# Side-chain edits in an antibody Fv against a YlbF family regulator

The starting design is an antibody Fv modelled against a largely helical surface of its target, a YlbF family regulator from a Christensenellaceae bacterium.

Target sequence: MLIDTARKLSGELLKSPEYLEYKRAKEELSNDEYVSSLVKAYNALEMSLNMGSVFEKEPDSLNTKRFEELSSLIYETREGSAYLLAKMRLQSLVGEVFSIISGPIDFFNL

Starting design: VH: EVQLVESGGGLIQPGGSLRLSCAASGLTLDGKLMSWVRQAPGKGLEWVSVIVGSKLIKYADSVKGRFTISRDNSKNTLYLQMNSLRAEDTAVYYCARTGDDFFSWGQGTLVTVSS VL: DIQMTQSPSSLSASVGDRVTITCQASQDILNFLNWYQQKPGKAPKLLIYDASKLHTGVPSRFSGSGSGTDFTFTISSLQPEDIATYYCQQSLYLPFTFGQGTRLEIK

The predicted pose of the binder on its target:
């Protein structure tokens, strides 16, 4: 019952305009070897910085600078810009869904 | 199994023109980061030009305005058009894919610019 | 353009020696660095990519390390067949520039 509802929600996400644009932009990006390599490094740094935030660590200033530099290089290209913008919009949508699911649970207030 | 084969080198007088070809097999050039790299006799490697996709093309300052990189995807072939050749352009010219995870270089073709 | 500076320009060592070559980038290139070996009359061969990863079929005596601006290439025990010129190359910023090379000879 609950898991079936979660699968239905996943199906609706895959039909969303945000996901469809992300998929299209990702496919177009994959045809550019240079921008793809920049995005690979960008995504790895994003994951590292997000893991630091989860554990409430101070951001590494070097990795933050590198993340900003990779972002700048990627945004200089049309394919890179389209990908990062589509990814950001999809992440925002997924964040809203997560907020709806997790908000009432209140794991950390006693 | 990737092969890059350069051709079109030779002896030419200063001010002349040559077109180098790089035929690829085992690799589809479209979307790849492809470069021309040259090496003067007894000297180091010098980047000459790069093409990425259909849009990003860059040249070394020493050849800008004289050399033109291009790609014909239907023939899977990279080209370097060299105009207004000078003695300092004398080198072995390599066609290369020089991306992070991949390395492919041709055997090189010699260009000699001499009176 | 990113300037890549190798040290030393030439090196003489004995079979079995540990050999170290350094490469310095004019600005931060993360781990976007390759090492090539070139023997006379041959095209360069990739040895190391992403600063530290061995290319397929490269002997384990070759290694690379570093990040940012300072990179090191090491041959742990020099063999006679390792006589060559070695180049670093950055692969973050177009154009992907090379170091000037290090010529390695046997004493």
């Amino acid at each position: 019952m609950l898991i079936d509802t979660a699968r239905k929600l996943s199906g609706e996400l895959l039909k969303s305009p945000e996901y469809l644009e992300y998929k299209r932009a990702k496919e177009e990006l994959s045809n550019d070897e240079y921008v793809s390599s920049l995005v690979k490094a960008y995504n790895a740094l994003e994951m590292s910085l997000n893991m630091g935030s989860v554990f409430e660590k101070e951001p590494d200033s070097l990795n933050t600078k590198r993340f900003e530099e990779l972002s700048s290089l990627i945004y200089e290209t049309r394919e890179g810009s389209a990908y990062l913008l589509a990814k950001m919009r999809l992440q925002s949508l997924v964040g809203e869904v997560f907020s709806i699911i997790s908000g009432p649970i209140d794991f950390f207030n006693l | 199994e990737v092969q890059l084969v350069e051709s079109g080198g030779g002896l030419i007088q200063p001010g002349g023109s040559l077109r180098l070809s790089c035929a690829a097999s085992g690799l589809t050039l479209d979307g790849k980061l492809m470069s021309w790299v040259r090496q003067a006799p007894g000297k180091g490697l010098e980047w000459v030009s790069v093409i990425v996709g259909s849009k990003l093309i860059k040249y070394a300052d020493s050849v800008k305005g004289r050399f033109t990189i291009s790609r014909d995807n239907s023939k899977n072939t990279l080209y370097l058009q060299m105009n207004s050749l000078r003695a300092e352009d004398t080198a072995v010219y390599y066609c290369a894919r020089t991306g992070d995870d991949f390395f492919s270089w041709g055997q090189g073709t010699l260009v000699t610019v001499s009176s | 353009d990113i300037q890549m500076t190798q040290s030393p320009s030439s090196l003489s060592a004995s079979v079995g020696d540990r050999v170290t070559i350094t490469c310095q980038a004019s600005q931060d290139i993360l781990n976007f660095l390759n090492w090539y070996q070139q023997k006379p009359g041959k095209a360069p061969k990739l040895l190391i990519y992403d600063a530290s990863k061995l290319h397929t079929g490269v002997p384990s005596r070759f290694s690379g390390s570093g990040s940012g601006t300072d990179f090191t290439f090491t041959i742990s025990s020099l063999q006679p067949e390792d006589i060559a010129t070695y180049y670093c190359q950055q692969s973050l910023y177009l154009p992907f520039t090379f170091g000037q090379g290090t010529r390695l000879e046997i004493k």

All structures and binding outcomes described here are computed predictions, not measurements. Binder residues are marked HC (heavy chain) or LC (light chain), and numbering is sequential along each chain rather than by an antibody scheme.

Target Tyr34 lies among HC Leu33, Val52 and Leu56 and LC Leu94 and Phe96, and hydrogen-bonds to the backbone of LC Leu92. Beside it, target Glu33 forms a salt bridge with HC Arg97 and hydrogen bonds with the backbones of HC Gly31 and Leu33. The light chain extends the interface to target Ala41, Arg66, Glu69, Leu70 and Leu73. Each variant is compared with the working design, the best obtained up to that point.

## 1. LC Asp28→Gln

In terms of predicted binding, LC Asp28→Gln is a large step backward from the starting design. The CDR-L1 aspartate rests against target Arg66 and forms a salt bridge with it, whereas the variant cannot be placed reliably on the target. Glutamine is longer and neutral, so the lost charge pairing is a plausible cause.

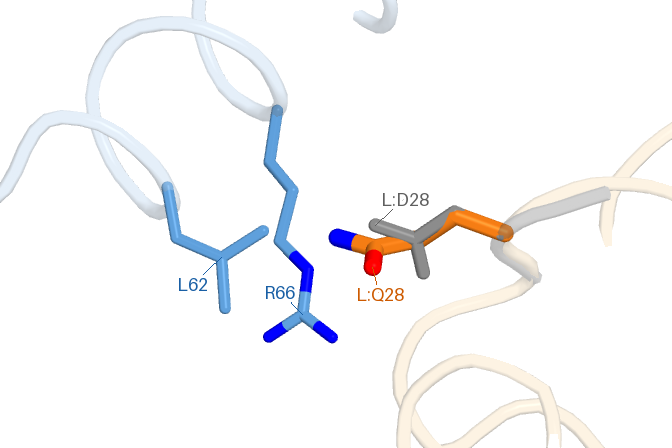
LC Asp28→Gln overlaid on the earlier pose, with the old side chain in gray, the new one in orange, and target Leu62 and Arg66 in blue. Only one of the repeated predictions is pictured each time, with dashes for its possible hydrogen bonds; the discussion ignores those that don't recur across predictions.

## 2. HC Val52→Ile

The HC Val52→Ile variant is expected to bind far more weakly than the working design. The valine, in CDR-H2, lies against target Tyr34; with isoleucine, no dependable binding mode emerges. Both residues are hydrophobic and β-branched, which suggests that there is little room for the extra carbon.

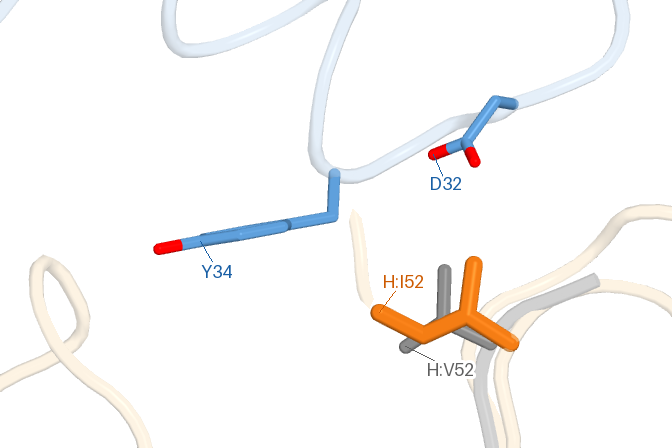
HC Val52→Ile overlaid on the earlier pose, with target Asp32 and Tyr34.

## 3. HC Leu33→Tyr

The modelled affinity of the HC Leu33→Tyr variant decreases sharply. This CDR-H1 leucine contacts target Tyr34 while its backbone hydrogen-bonds to target Glu33. The variant's placement is uncertain, but a large, rigid ring may disturb both interactions at once.

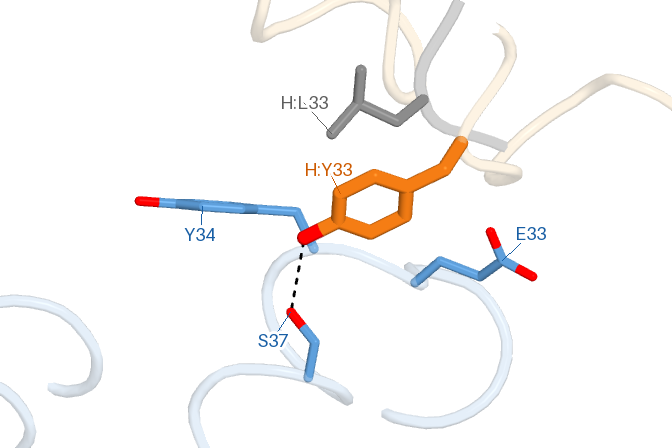
HC Leu33→Tyr beside target Glu33, Tyr34 and Ser37.

## 4. LC Tyr93→Ile

Under LC Tyr93→Ile, predicted affinity holds roughly steady. The CDR-L3 tyrosine hydrogen-bonds to target Glu69 and lies against both that residue and target Leu73. Isoleucine only grazes target Arg66, and the pose shifts.

LC Gln27 gains a hydrogen bond to target Arg66, and LC Asp28 gains one to target Asn63. However, LC Asp28 loses its salt bridge and approaches the like-charged target Asp60, while HC Leu33 parts from target Tyr34 and LC Leu30 from target Arg66. The gains and losses appear to cancel, and tyrosine is retained.

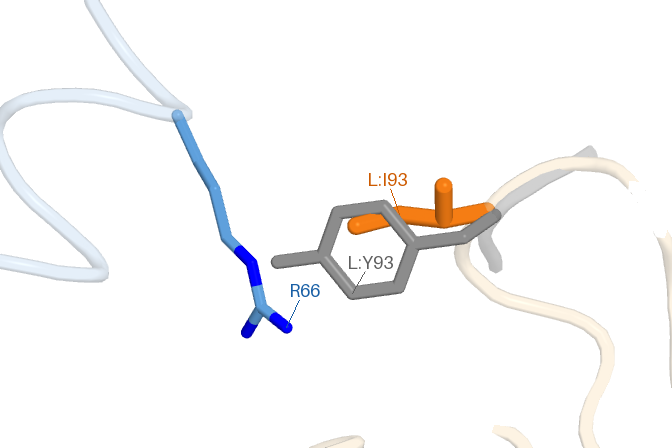
LC Tyr93→Ile near target Arg66, with the old binder overlaid on the new pose.

## 5. LC Phe96→Tyr

For computed binding, LC Phe96→Tyr is a step backward from the working design. The CDR-L3 phenylalanine touches target Tyr34, but the variant adopts a different pose in which the new tyrosine makes no persistent target contact. The added hydroxyl may fit poorly in the nonpolar cluster around target Tyr34.

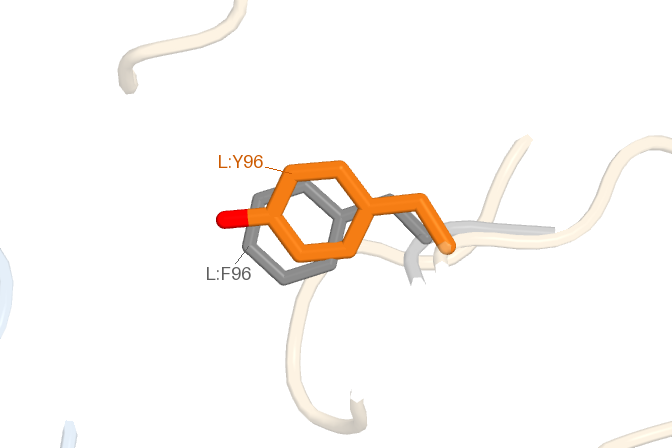
LC Phe96→Tyr, with the old binder overlaid on the new pose and no target residue close enough to draw.

## 6. LC Tyr93→Asn

The LC Tyr93→Asn variant is predicted to show much weaker binding than the working design. No well-defined complex replaces the one in which tyrosine meets target Glu69 and Leu73. Since isoleucine is tolerated here and the small, polar asparagine is not, nonpolar bulk seems to matter more than hydrogen-bonding ability.

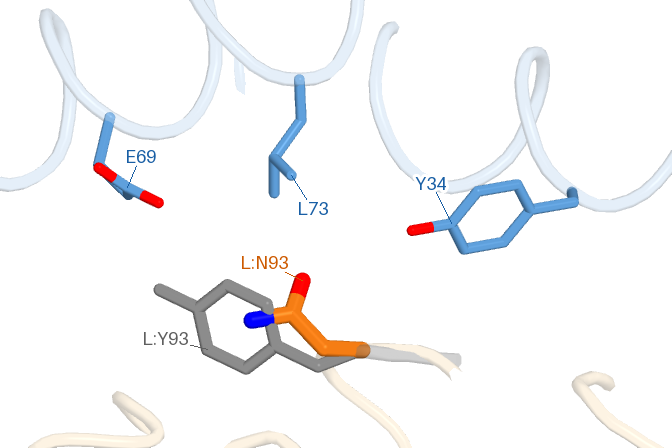
LC Tyr93→Asn overlaid on the earlier pose, with target Tyr34, Glu69 and Leu73.

## 7. LC Leu30→Ser

The predicted affinity of the LC Leu30→Ser variant falls steeply. The leucine, in CDR-L1, nestles against target Arg66 and Leu70, and the variant has no reliable pose. Serine is probably too short and polar to cover a leucine and the aliphatic stem of an arginine.

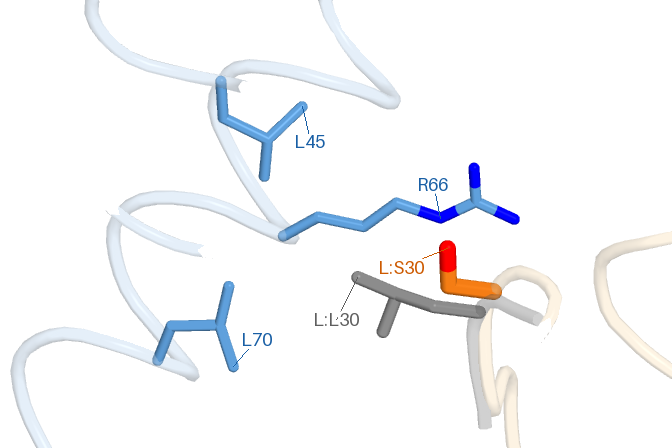
LC Leu30→Ser overlaid on the earlier pose, with target Leu45, Arg66 and Leu70.

## 8. LC Leu30→Tyr

Under LC Leu30→Tyr, modelled affinity goes down substantially. Tyrosine offers ample surface to replace the leucine's contacts with target Arg66 and Leu70, yet the complex becomes uncertain. Its long, flat ring may be the wrong shape for this patch.

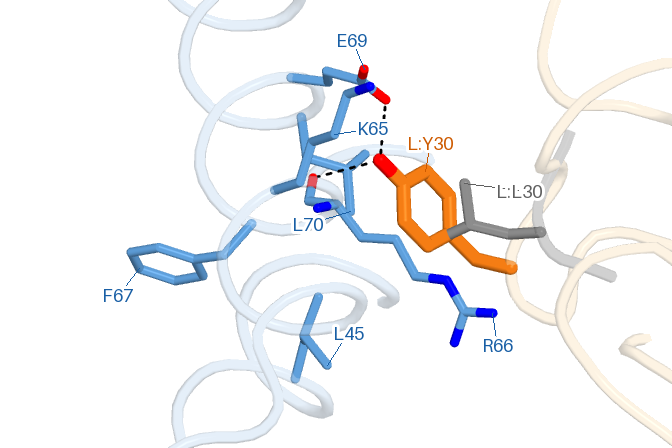
LC Leu30→Tyr among target Leu45, Lys65, Arg66, Phe67, Glu69 and Leu70.

## 9. LC Leu30→Val

In predicted binding, LC Leu30→Val is a major setback relative to the working design. Valine preserves the aliphatic character but yields no trustworthy placement. It is shorter and branches nearer the backbone, so it may fail to reach target Arg66 and Leu70.

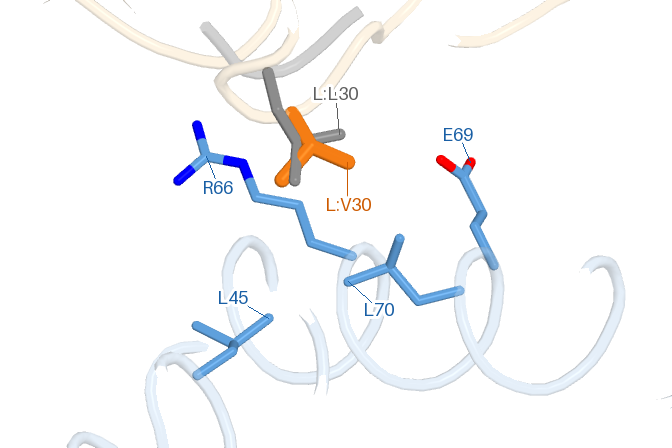
LC Leu30→Val with target Leu45, Arg66, Glu69 and Leu70.

## 10. LC Leu30→Gln

The LC Leu30→Gln variant is expected to bind much less well than the working design. Glutamine should be long enough to reach target Arg66 and Leu70, but it ends in a polar amide, and the binding mode is unresolved. Taken with serine, tyrosine and valine, this suggests that the site needs both the shape and the hydrophobicity of leucine.

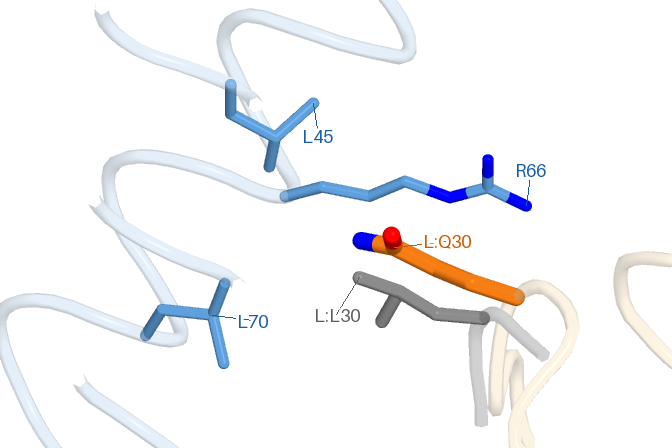
LC Leu30→Gln overlaid on the earlier pose, with target Leu45, Arg66 and Leu70.

## 11. LC Tyr93→Met

The computed affinity of the LC Tyr93→Met variant decreases. The tyrosine's contacts with target Glu69 and Leu73 give way to an uncertain pose, although the penalty is smaller than with asparagine. Methionine may supply useful nonpolar bulk while being too flexible to match tyrosine or isoleucine.

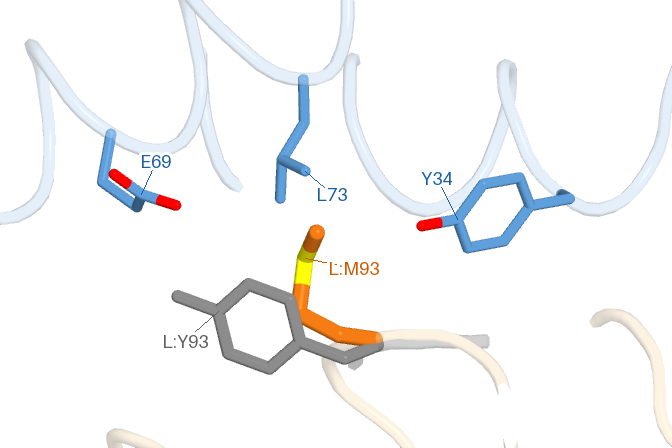
LC Tyr93→Met overlaid on the earlier pose, with target Tyr34, Glu69 and Leu73.

## 12. LC Phe96→Trp

With LC Phe96→Trp, predicted affinity goes down. The binder sits differently, and the phenylalanine's contact with target Tyr34 is lost without tryptophan finding a stable partner. Both larger aromatics thus change the pose, which points to a space sized for phenylalanine.

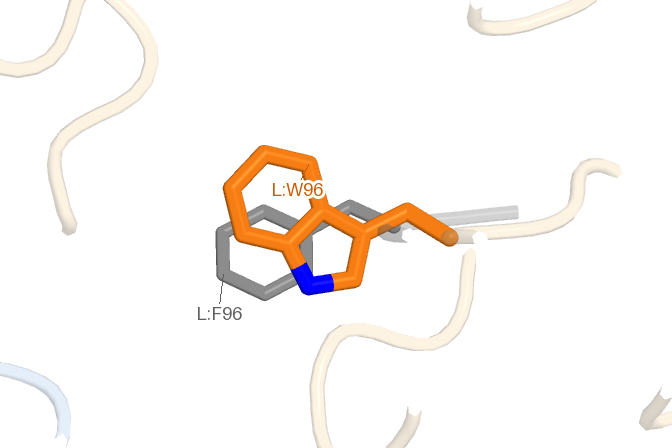
LC Phe96→Trp, with the old binder overlaid on the new pose and no target residue within drawing range.

## 13. LC Phe32→Leu

In terms of modelled binding, LC Phe32→Leu falls far behind the working design. The CDR-L1 ring covers target Ala41, whereas the leucine variant finds no convincing position on the target. Alanine leaves a shallow spot on a helix, which a broad ring probably fills better than a smaller, branched side chain.

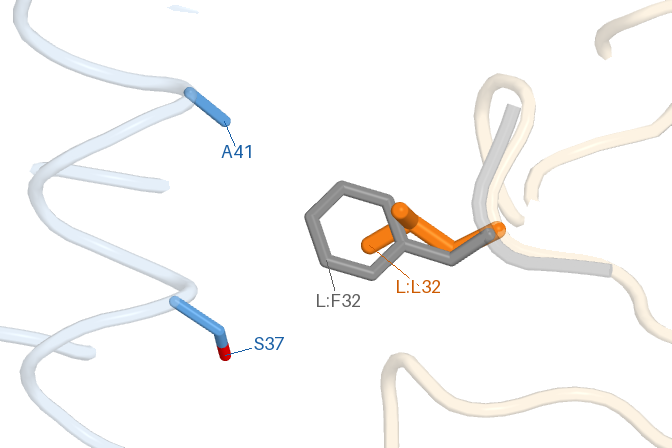
LC Phe32→Leu overlaid on the earlier pose, with target Ser37 and Ala41.

## 14. HC Val52→Thr

The HC Val52→Thr variant is predicted to bind more strongly than the working design. Threonine keeps the valine's contact with target Tyr34 and adds a hydrogen bond to target Asp32, a loop residue. Exchanging a methyl for a hydroxyl appears to satisfy this polar neighbour without the extra bulk of isoleucine. The variant becomes the working design.

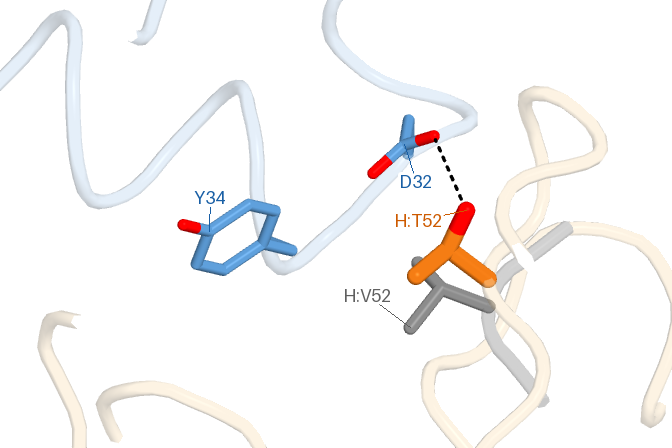
HC Val52→Thr beside target Asp32 and Tyr34.

## 15. HC Ser54→Asp

The predicted affinity of the HC Ser54→Asp variant is essentially maintained. In the working design, this CDR-H2 serine hydrogen-bonds to target Asp32 through both backbone and side chain. Aspartate keeps the backbone bond and trades the other for a bond to the backbone of target Arg78, while bringing negative charge near target Asp32 and Glu79. These effects seem to balance, and the edit is not carried forward.

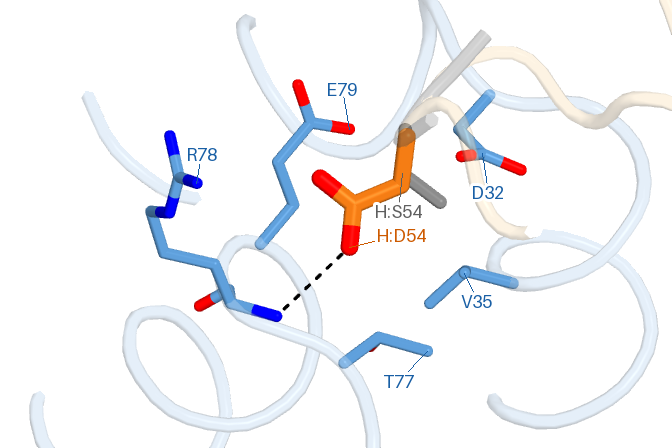
HC Ser54→Asp with target Asp32, Val35, Thr77, Arg78 and Glu79.

## 16. HC Gly99→Ala

Under HC Gly99→Ala, computed affinity drops sharply. The CDR-H3 glycine makes only a glancing contact with target Glu33, yet the variant cannot be positioned with confidence. That contact alone does not explain the loss; the loop may lack room for a methyl group or need a conformation that favors glycine.

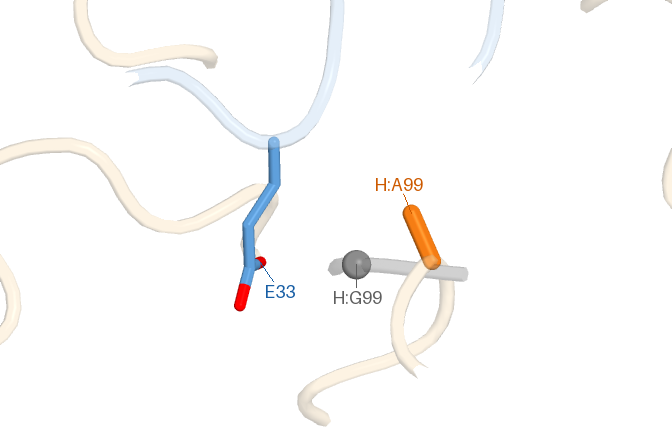
HC Gly99→Ala next to target Glu33.

## 17. LC Leu94→Gly

For predicted binding, LC Leu94→Gly is a large step down from the working design. This CDR-L3 leucine helps enclose target Tyr34, and without it the complex is poorly defined. Glycine removes that nonpolar surface and may also loosen the loop, either of which could account for the loss.

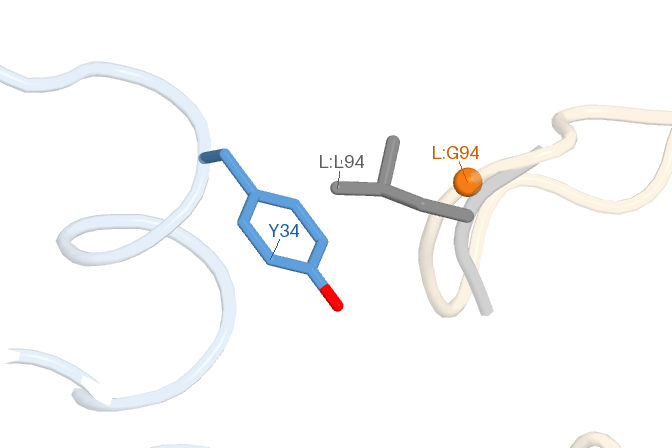
LC Leu94→Gly overlaid on the earlier pose, with target Tyr34.

## 18. HC Asp100→Asn

The HC Asp100→Asn variant is expected to show stronger binding than the working design. The CDR-H3 aspartate forms a salt bridge with target Lys40, whereas asparagine merely brushes target Ser37, so the contacts do not explain the gain. A neutral amide may cost less to withdraw from water, or may better suit a site containing the acidic target Asp32 and Glu33. The edit is kept.

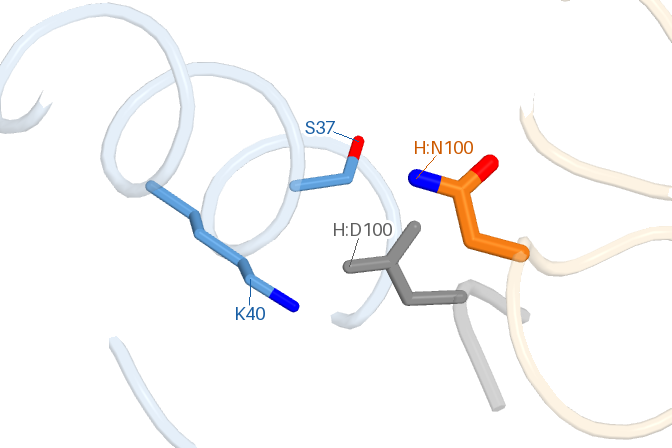
HC Asp100→Asn with target Ser37 and Lys40.

## The final design

The best design overall carries HC Val52→Thr and HC Asp100→Asn, with the light chain unchanged. It is predicted to bind far better than the starting design, although its interface is modelled with only moderate confidence.

Final design: VH: EVQLVESGGGLIQPGGSLRLSCAASGLTLDGKLMSWVRQAPGKGLEWVSVITGSKLIKYADSVKGRFTISRDNSKNTLYLQMNSLRAEDTAVYYCARTGNDFFSWGQGTLVTVSS VL: DIQMTQSPSSLSASVGDRVTITCQASQDILNFLNWYQQKPGKAPKLLIYDASKLHTGVPSRFSGSGSGTDFTFTISSLQPEDIATYYCQQSLYLPFTFGQGTRLEIK

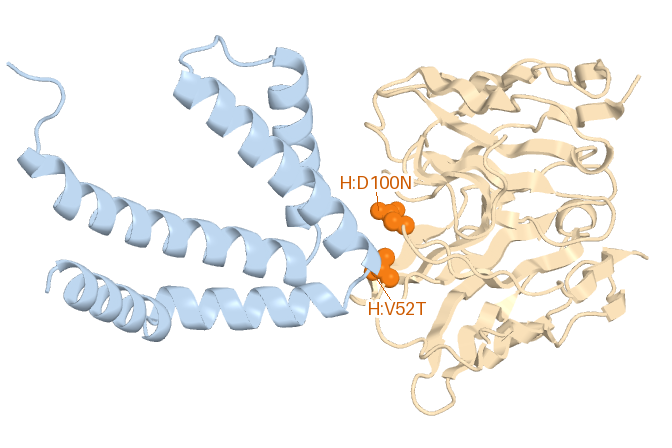
The whole final complex, with the target in pale blue, the binder in pale orange, and the HC Thr52 and Asn100 side chains as orange spheres.

## What the target wants from a binder

The predictions favor a close-fitting, mostly nonpolar enclosure for target Tyr34, built from HC Leu33 and Thr52 and LC Leu94 and Phe96, with a backbone hydrogen bond from LC Leu92. At its acidic edge, they favor small hydroxyl side chains, HC Thr52 and Ser54, as partners for target Asp32. Target Glu33 is held by HC Arg97 and the CDR-H1 backbone. In CDR-H3, glycine is preferred to alanine at HC position 99, and asparagine to aspartate at HC position 100.

Along the helices, the favored design lays the ring of LC Phe32 over target Ser37, Leu38 and Ala41, fits LC Leu30 against target Arg66 and Leu70, and pairs LC Asp28 with target Arg66. LC Tyr93 spans target Glu69 and Leu73, though isoleucine is predicted to do about as well in a shifted pose.

The predictions disfavor added bulk at HC positions 33, 52 and 99 and LC position 96, and smaller side chains at LC positions 32 and 94. They also disfavor glutamine at LC position 28, asparagine or methionine at LC position 93, and every replacement tried for LC Leu30. The edits they reward preserve a side chain's size and shape while adjusting its polarity or charge.